# Side chain by side chain: a minibinder against a helix-turn-helix regulator

The starting design was a helical minibinder of 66 residues, modelled against a helix-turn-helix transcriptional regulator from Desulfovibrionaceae. All structures and binding effects described here came from computation, not from measurement.

Target sequence: MARNKEGKQPLCPLEYGLDIFNGKWKTRIICLLGASGTLRYKEIRDNLDGLTDAVLAATLRDMVNDRIVDRRQYNEIPPRVEYSLSEKGASAHKILRSICCWAVRYCPLPEESLPPCKKVGGCPL

Starting binder: MSVDAASIAEGAVYYYMAGDEEEARKYLSYLKGNPEKAEEFKEELKEYDKEAQERVMALYERVMAQ

Folding the sequences together gives this model.
């Protein structure tokens, strides 16, 4: 069972699941990878404005440790690395899409100010 | 920059900023005895934010001194 960043075990499966999505950037990375398939570190960073390298590196490490993101190293010298959603991560992406589809009915924002919901990385509406 | 230098910079940044100094050092060790690649690495490192540049560059200097 994966631990959160504080090292505590979750109290129940719901808390475990919510911790997978906890934080500003995890859901955005899941949506980005779900839409794009496979990306390199710089491509992830360039698609997420305001994200520092310290936060991105730590967030990706946590998501790899939680088996949400696959970090694939190719047999090159030095290894080239790519990131994609695991099977677990892809199932989590479906949950996020369901949340977006539910929320769009209640979101007060105009359609044209909903970039995550209108983009390939967001909810397909 | 060559793909090799970009991979070294990415690996060093990813591992060091995520707290894995041992693995970051392995990436930087590819630069030993390769001054052309070391210069390419420094150019690639400029693509990262200032904190990552400073911390990874400091680690680079320690690795190269060994």
């Amino acid at each position: 069972m994966a631990r959160n960043k504080e090292g505590k075990q979750p109290l129940c499966p719901l808390e475990y699941g919510l911790d997978i999505f906890n934080g500003k950037w995890k859901t955005r990375i899941i949506c980005l990878l779900g839409a794009s398939g496979t990306l390199r570190y710089k491509e992830i960073r360039d698609n997420l404005d305001g994200l520092t390298d310290a936060v991105l590196a730590a967030t990706l490490r946590d998501m790899v440790n939680d088996r949400i993101v696959d970090r694939r190293q190719y047999n090159e010298i030095p290894p080239r690395v790519e990131y994609s959603l695991s099977e677990k991560g892809a199932s989590a992406h479906k949950i996020l899409r369901s949340i977006c589809c539910w929320a769009v009915r209640y979101c007060p924002l105009p359609e044209e100010s909903l970039p995550p919901c209108k983009k390939v990385g967001g909810c397909p509406l | 920059m060559s793909v090799d230098a970009a991979s070294i910079a990415e690996g060093a940044v990813y591992y060091y900023m995520a707290g894995d100094e041992e693995e970051a050092r392995k990436y930087l060790s590819y630069l030993k005895g390769n001054p052309e690649k070391a210069e390419e690495f420094k150019e690639e490192l400029k693509e990262y934010d200032k904190e990552a540049q400073e911390r990874v560059m400091a680690l680079y200097e320690r690795v190269m001194a060994q």

The binder's first helix ran across the site, with Glu10 and Val13 against the target's Tyr41, Tyr14 against its Ala57, Leu60, Arg71 and Tyr83, and Tyr15 hydrogen bonded to its Arg71 and Gln73. Binder residues Ile8, Tyr27 and Tyr30 gathered around a target loop containing Ile77, Pro78 and Pro79. Elsewhere, the binder's Glu47 formed a salt bridge with the target's Lys42, while binder residues Tyr48, Asp49 and Ala52 met the target's Asp53.

Each mutant was made from the incumbent, meaning the best design so far, and compared with it.

## 1. Leucine in place of Asp49

Asp49, in a binder loop, lay against the target's Asp53. Despite their like charges, the two shared hydrogen bonds involving each residue's backbone. With leucine there, predicted binding was far weaker, and the starting design remained the incumbent.

The mutant could not be placed reliably on the target. Leucine is close to aspartate in size, but its side chain cannot accept a hydrogen bond, which may explain the loss.

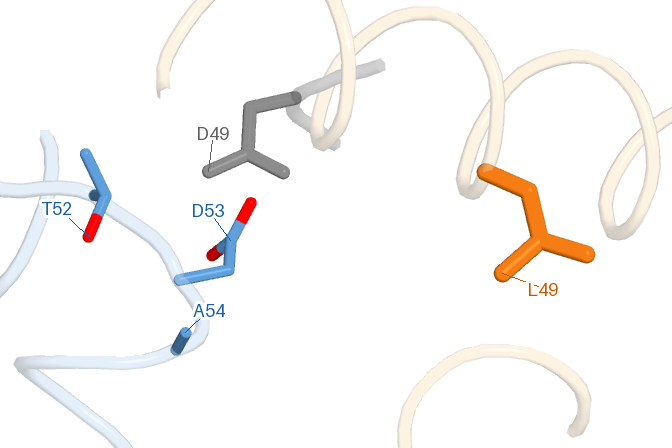
Leucine (orange) in place of the binder's Asp49 (gray), laid onto the earlier pose, with target residues Thr52, Asp53 and Ala54 in blue. Dashes in these pictures mark polar contacts in a single prediction; the text goes by what most predictions agree on, which may be fewer bonds.

## 2. Tyrosine in place of Asp49

This replacement put an aromatic ring where the binder's aspartate had bonded to the backbone of the target's Asp53. The mutant was predicted to bind worse and was set aside.

No dependable arrangement of the complex emerged. Tyrosine can form hydrogen bonds, but its hydroxyl probably sat too far out to stand in for a short carboxylate.

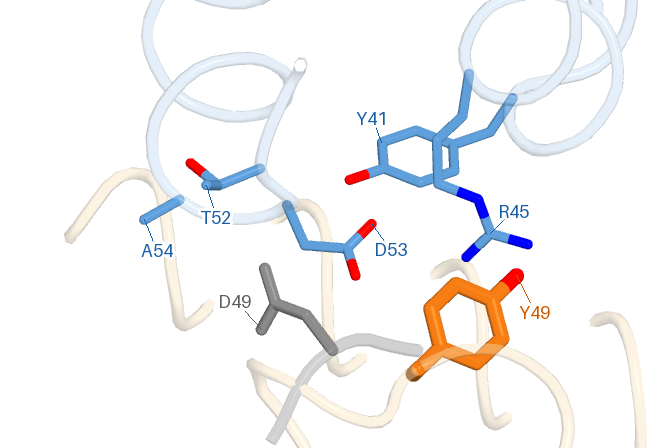
Tyrosine in place of Asp49, laid onto the earlier pose, with target residues Tyr41, Arg45, Thr52, Asp53 and Ala54.

## 3. Valine in place of Tyr30

On the binder's second helix, Tyr30 rested against the target's Ile77 and Pro78. Valine was expected to hurt binding, so the tyrosine stayed.

The binder's position became uncertain, leaving no new contacts to read. Plausibly, a short, branched side chain could not supply what the full tyrosine offered this loop.

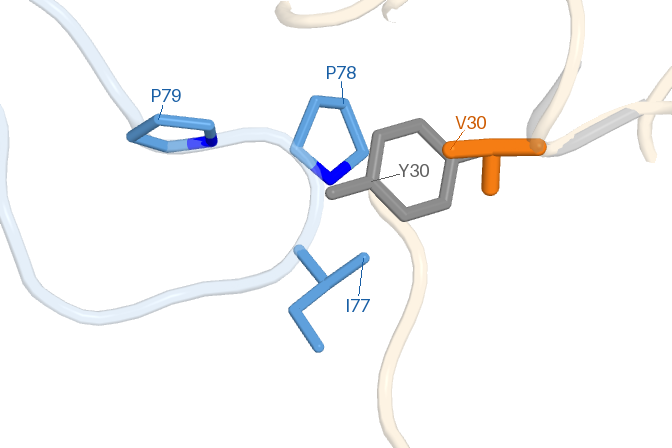
Valine in place of Tyr30, beside the target's Ile77, Pro78 and Pro79.

## 4. Arginine in place of Asp49

The binder's Asp49 held a negative charge close to the target's Asp53, and arginine reversed that charge. The modelled interaction got much weaker, and the incumbent was unchanged.

There was no trustworthy pose to inspect. Opposite charges attract, but aspartate's short reach and ability to accept a backbone hydrogen bond apparently mattered more than any salt bridge arginine might have offered.

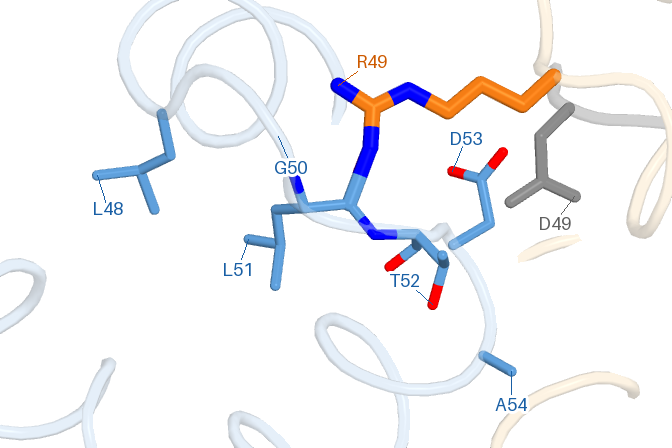
Arginine in place of Asp49, with target residues including Thr52, Asp53 and Ala54.

## 5. Phenylalanine in place of Asp4

Asp4, in the loop ahead of the binder's first helix, only grazed the target's Ile77 and Pro78. Phenylalanine left predicted binding about the same and was not kept.

The ring settled against both target residues, while the binder's Tyr27 lost its contact with the target's Pro78. The gain and the loss may have cancelled.

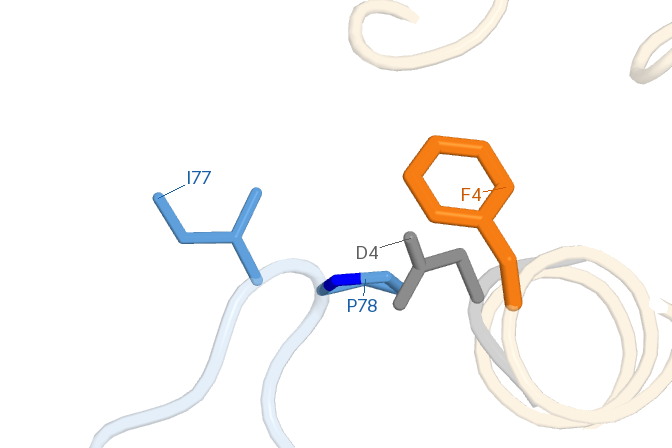
Phenylalanine in place of Asp4, near the target's Ile77 and Pro78.

## 6. Aspartate in place of Glu51

Glu51, on the binder's fourth helix, made only glancing contact with the target's Ala54. Aspartate kept the charge on a side chain one carbon shorter. This mutant was expected to be a stronger binder and became the incumbent.

Asp51 had no consistent contact with the target, and the binder's Tyr14 no longer lay against the target's Tyr83. The contacts did not explain the improvement.

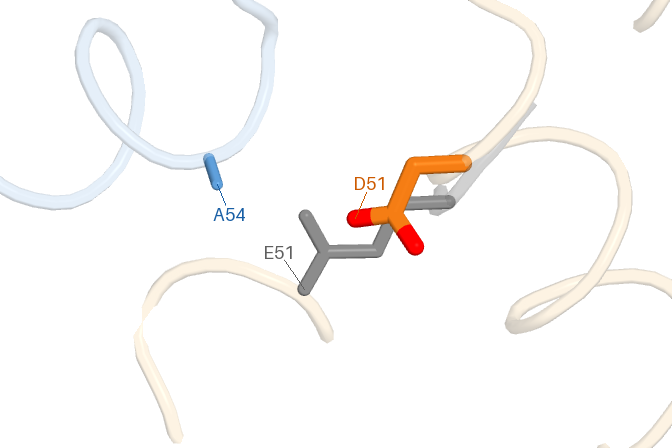
Aspartate in place of Glu51, with the target's Ala54.

## 7. Leucine in place of Ala52

Also on the binder's fourth helix, Ala52 sat against the target's Asp53. The leucine mutant was predicted to bind far worse and was dropped.

It found no well-defined position on the target. Alanine's methyl group probably occupied a tight space, where a larger side chain would have pushed the partners apart.

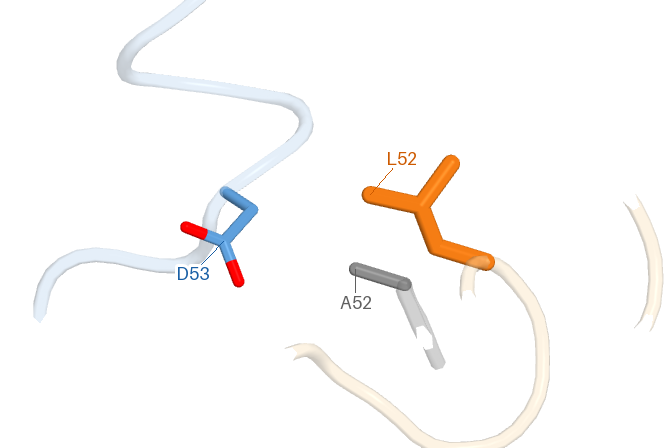
Leucine in place of Ala52, next to the target's Asp53.

## 8. Phenylalanine in place of Tyr48

In the incumbent, the binder's loop residue Tyr48 touched the target's Tyr41, Arg45 and Asp53. Removing its hydroxyl made little difference to the modelled interaction, and tyrosine was retained.

Phenylalanine kept the same neighbours, although the binder's Glu10 lost a hydrogen bond to the backbone of the target's Tyr41. The ring seemed to do most of the work at position 48.

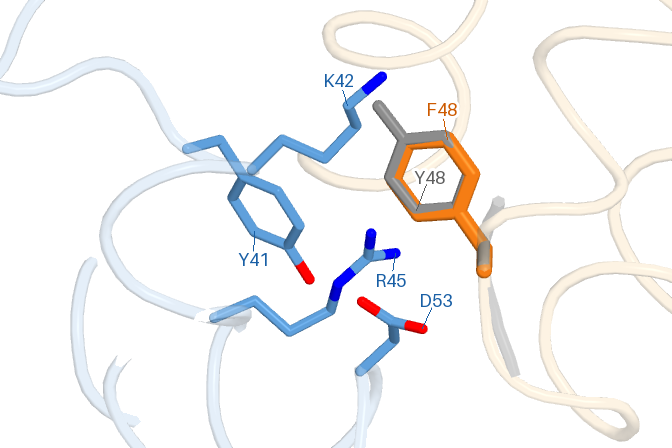
Phenylalanine in place of Tyr48, among target residues Tyr41, Lys42, Arg45 and Asp53.

## 9. Phenylalanine in place of Tyr30

Here the hydroxyl came off the binder's Tyr30, which leaned on the target's Ile77 and Pro78. Predicted binding was weaker, so the incumbent stood.

The new ring still touched both residues and also reached the target's Pro79, so lost packing did not account for the result. Since valine had also fallen short, the hydroxyl may have mattered in a way the contacts did not show.

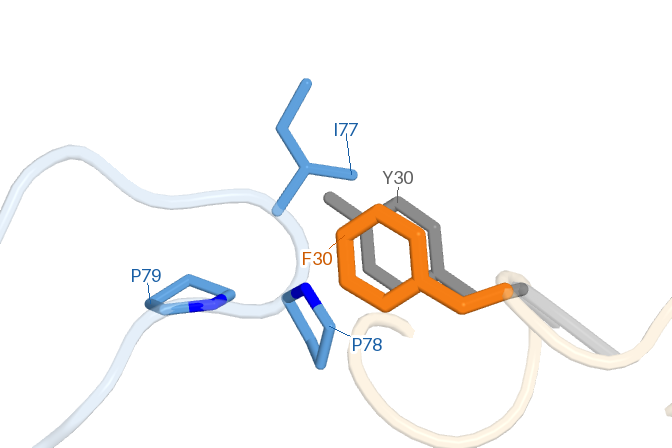
Phenylalanine in place of Tyr30, with the target's Ile77, Pro78 and Pro79.

## 10. Phenylalanine in place of Met17

Met17, on the binder's first helix, lay against the target's Ala54. With phenylalanine, the modelled interaction got stronger, and the replacement joined Asp51 in the incumbent.

The ring covered the target's Asp53 as well as Ala54. Binder residues Glu10 and Val13 lost, respectively, a hydrogen bond and a packing contact with the target's Tyr41, and the binder's Ala18 left the target's Ala57. A broad, rigid ring may have fitted this target helix well enough to outweigh those losses.

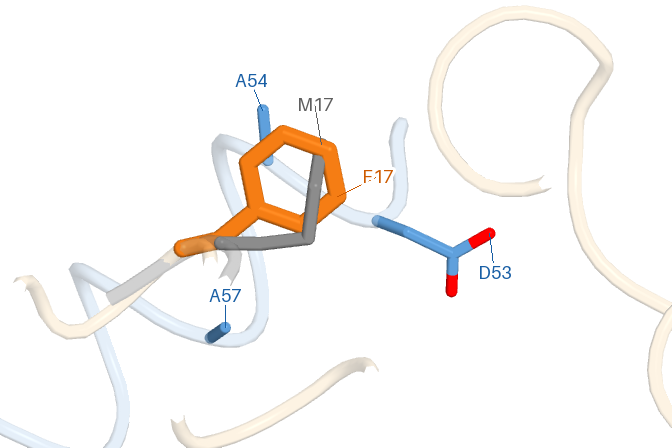
Phenylalanine in place of Met17, with target residues Asp53, Ala54 and Ala57.

## 11. Leucine in place of Asp49

This replacement was repeated in a binder now carrying Phe17 and Asp51, where Asp49 still shared hydrogen bonds with the target's Asp53. It was again expected to hurt binding badly and was discarded.

As before, the complex had no reliable geometry. The intervening gains apparently had not eased the dependence on aspartate's hydrogen bonding.

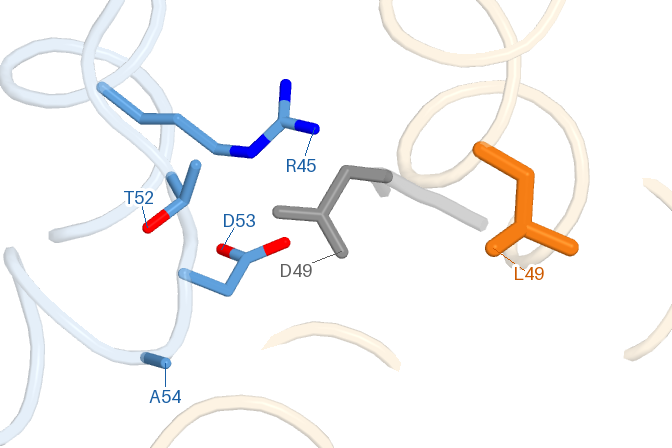
Leucine in place of Asp49, with target residues Arg45, Thr52, Asp53 and Ala54.

## 12. Glutamate in place of Tyr27

From the binder's second helix, Tyr27 pressed against the target's Pro78 and Pro79. The glutamate mutant was expected to be a much weaker binder and went no further.

Glu27 merely brushed the target's Gln73. The binder's Ser7 and Glu10 lost their hydrogen bond and salt bridge to the target's Arg40, and the binder's Tyr14 traded the target's Tyr41 for Leu60. Aromatic rings pair well with prolines, and a flexible, charged side chain was probably a poor substitute.

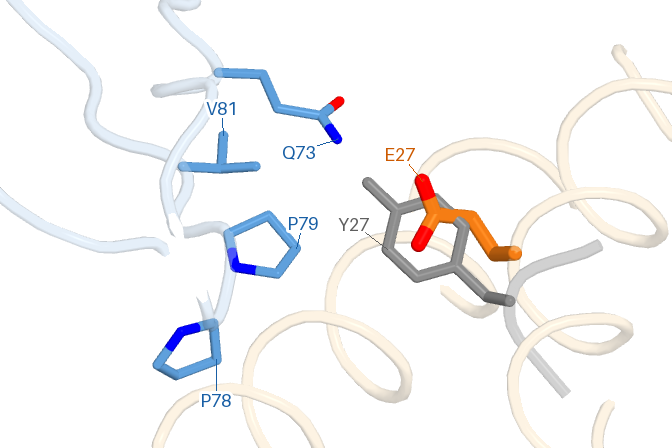
Glutamate in place of Tyr27, with target residues Gln73, Pro78, Pro79 and Val81.

## 13. Asparagine in place of Ser7

Ser7, on the binder's first helix, was hydrogen bonded to the target's Arg40. The asparagine mutant was predicted to bind better and took over as incumbent, keeping Phe17 and Asp51.

Asn7 bonded instead to the backbone of the target's Pro78 and nestled against its Pro78, Pro79 and Arg80. The binder's Asp4 gained a backbone-to-backbone hydrogen bond with the target's Ile77, though the binder's Tyr27 slipped off Pro79. The longer amide likely helped by reaching an exposed carbonyl in the target loop.

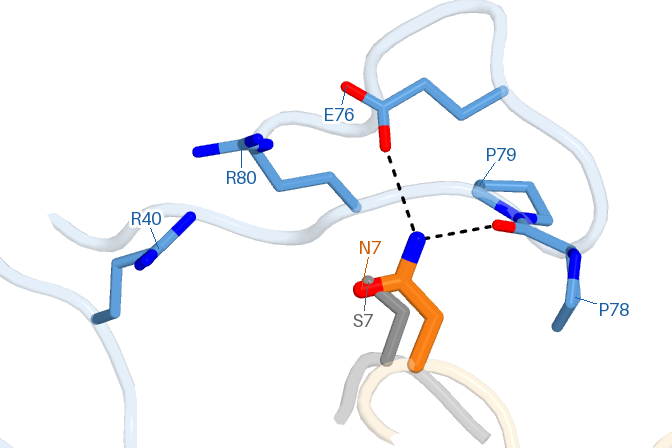
Asparagine in place of Ser7, with target residues Arg40, Glu76, Pro78, Pro79 and Arg80.

## 14. Lysine in place of Ile8

One step along the binder's first helix, Ile8 made a nonpolar contact with the target's Pro78. Lysine weakened predicted binding and was not carried forward.

Lys8 scarcely reached the proline. The binder's Tyr30 lost contact with the target's Ile77 and Pro78, and the binder's Asp4 gave up its backbone bond to Ile77 while coming to rest on Pro78. A charge in this nonpolar cluster may have unsettled its neighbours.

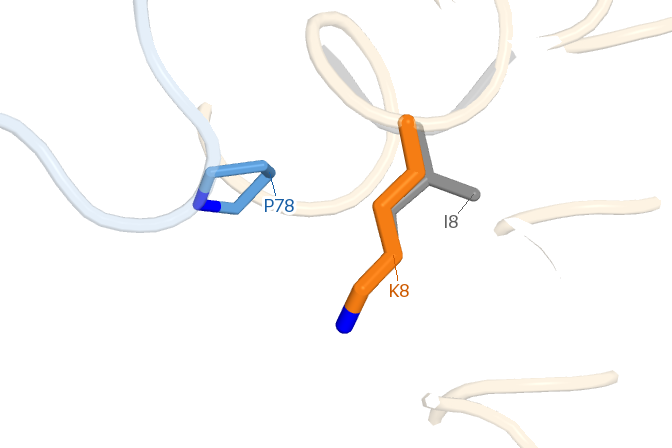
Lysine in place of Ile8, beside the target's Pro78.

## 15. Leucine in place of Ile8

The binder's isoleucine against the target's Pro78 was exchanged for its differently branched isomer. Predicted binding was essentially unchanged, and the incumbent kept Ile8.

Leucine preserved the proline contact, although the binder's Tyr30 lost its own. Nonpolar bulk seemed more important here than exact shape.

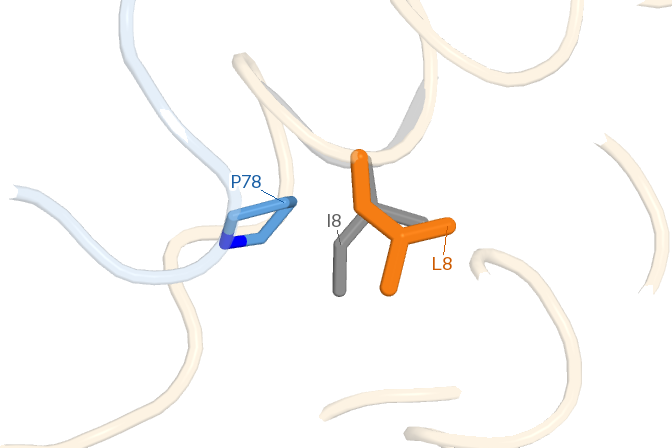
Leucine in place of Ile8, beside the target's Pro78.

## 16. Glycine in place of Ile8

Glycine removed the side chain with which the binder's Ile8 met the target's Pro78. The modelled interaction became far weaker, and the incumbent held.

Gly8 hardly touched the target's Pro78 and Pro79. The binder's Asn7 lost its hold on Pro78, and its Asp4 lost the backbone bond to the target's Ile77. New contacts formed from the binder's Glu10 to the target's Val81 and Tyr83, and from the binder's Tyr14 to the target's Leu60. The missing bulk probably loosened the grip on the loop, and glycine may also have destabilized the helix.

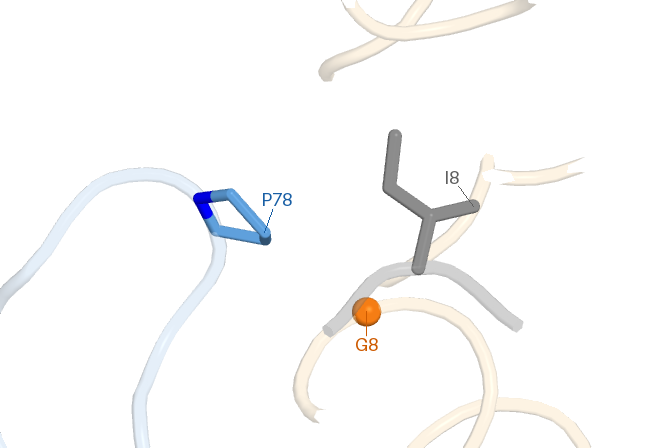
Glycine in place of Ile8, beside the target's Pro78.

## The resulting design

The best design overall was mutant 13, with asparagine in place of Ser7, phenylalanine in place of Met17 and aspartate in place of Glu51. It was predicted to bind far better than the start, and its interface was modelled with confidence.

Final binder: MSVDAANIAEGAVYYYFAGDEEEARKYLSYLKGNPEKAEEFKEELKEYDKDAQERVMALYERVMAQ

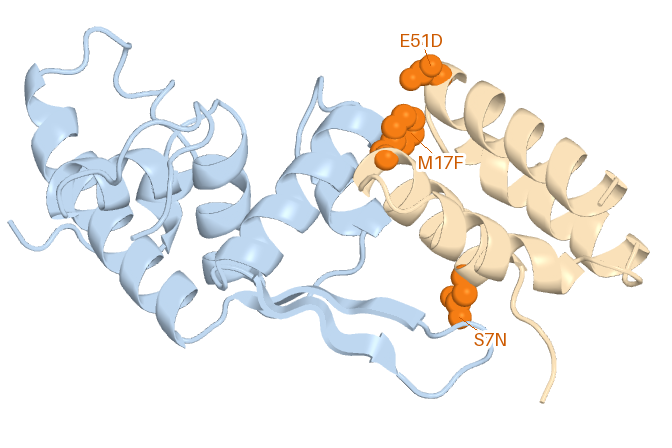
The whole final complex, with the target pale blue, the binder pale orange and the side chains that differ from the start as orange spheres.

## What this target wants from a binder

Around the target's Asp53 and Ala54, the predictions favored a close fit. The binder did best with aspartate at 49, despite the neighbouring like charge, with a small alanine at 52 and with phenylalanine at 17. Either tyrosine or phenylalanine served at 48, and aspartate was preferred to glutamate at 51 for no evident reason.

At the target loop from Ile77 to Pro79, they favored nonpolar packing backed by hydrogen bonds to the backbone: isoleucine or leucine at binder position 8, tyrosines at 27 and 30, and asparagine at 7. The binder's Tyr14, Tyr15 and Glu47 also sat in the final interface but were never varied.

The predictions argued against leucine, tyrosine or arginine at binder position 49, extra bulk at 52, glutamate at 27, trimming the tyrosine at 30, and lysine or glycine at 8.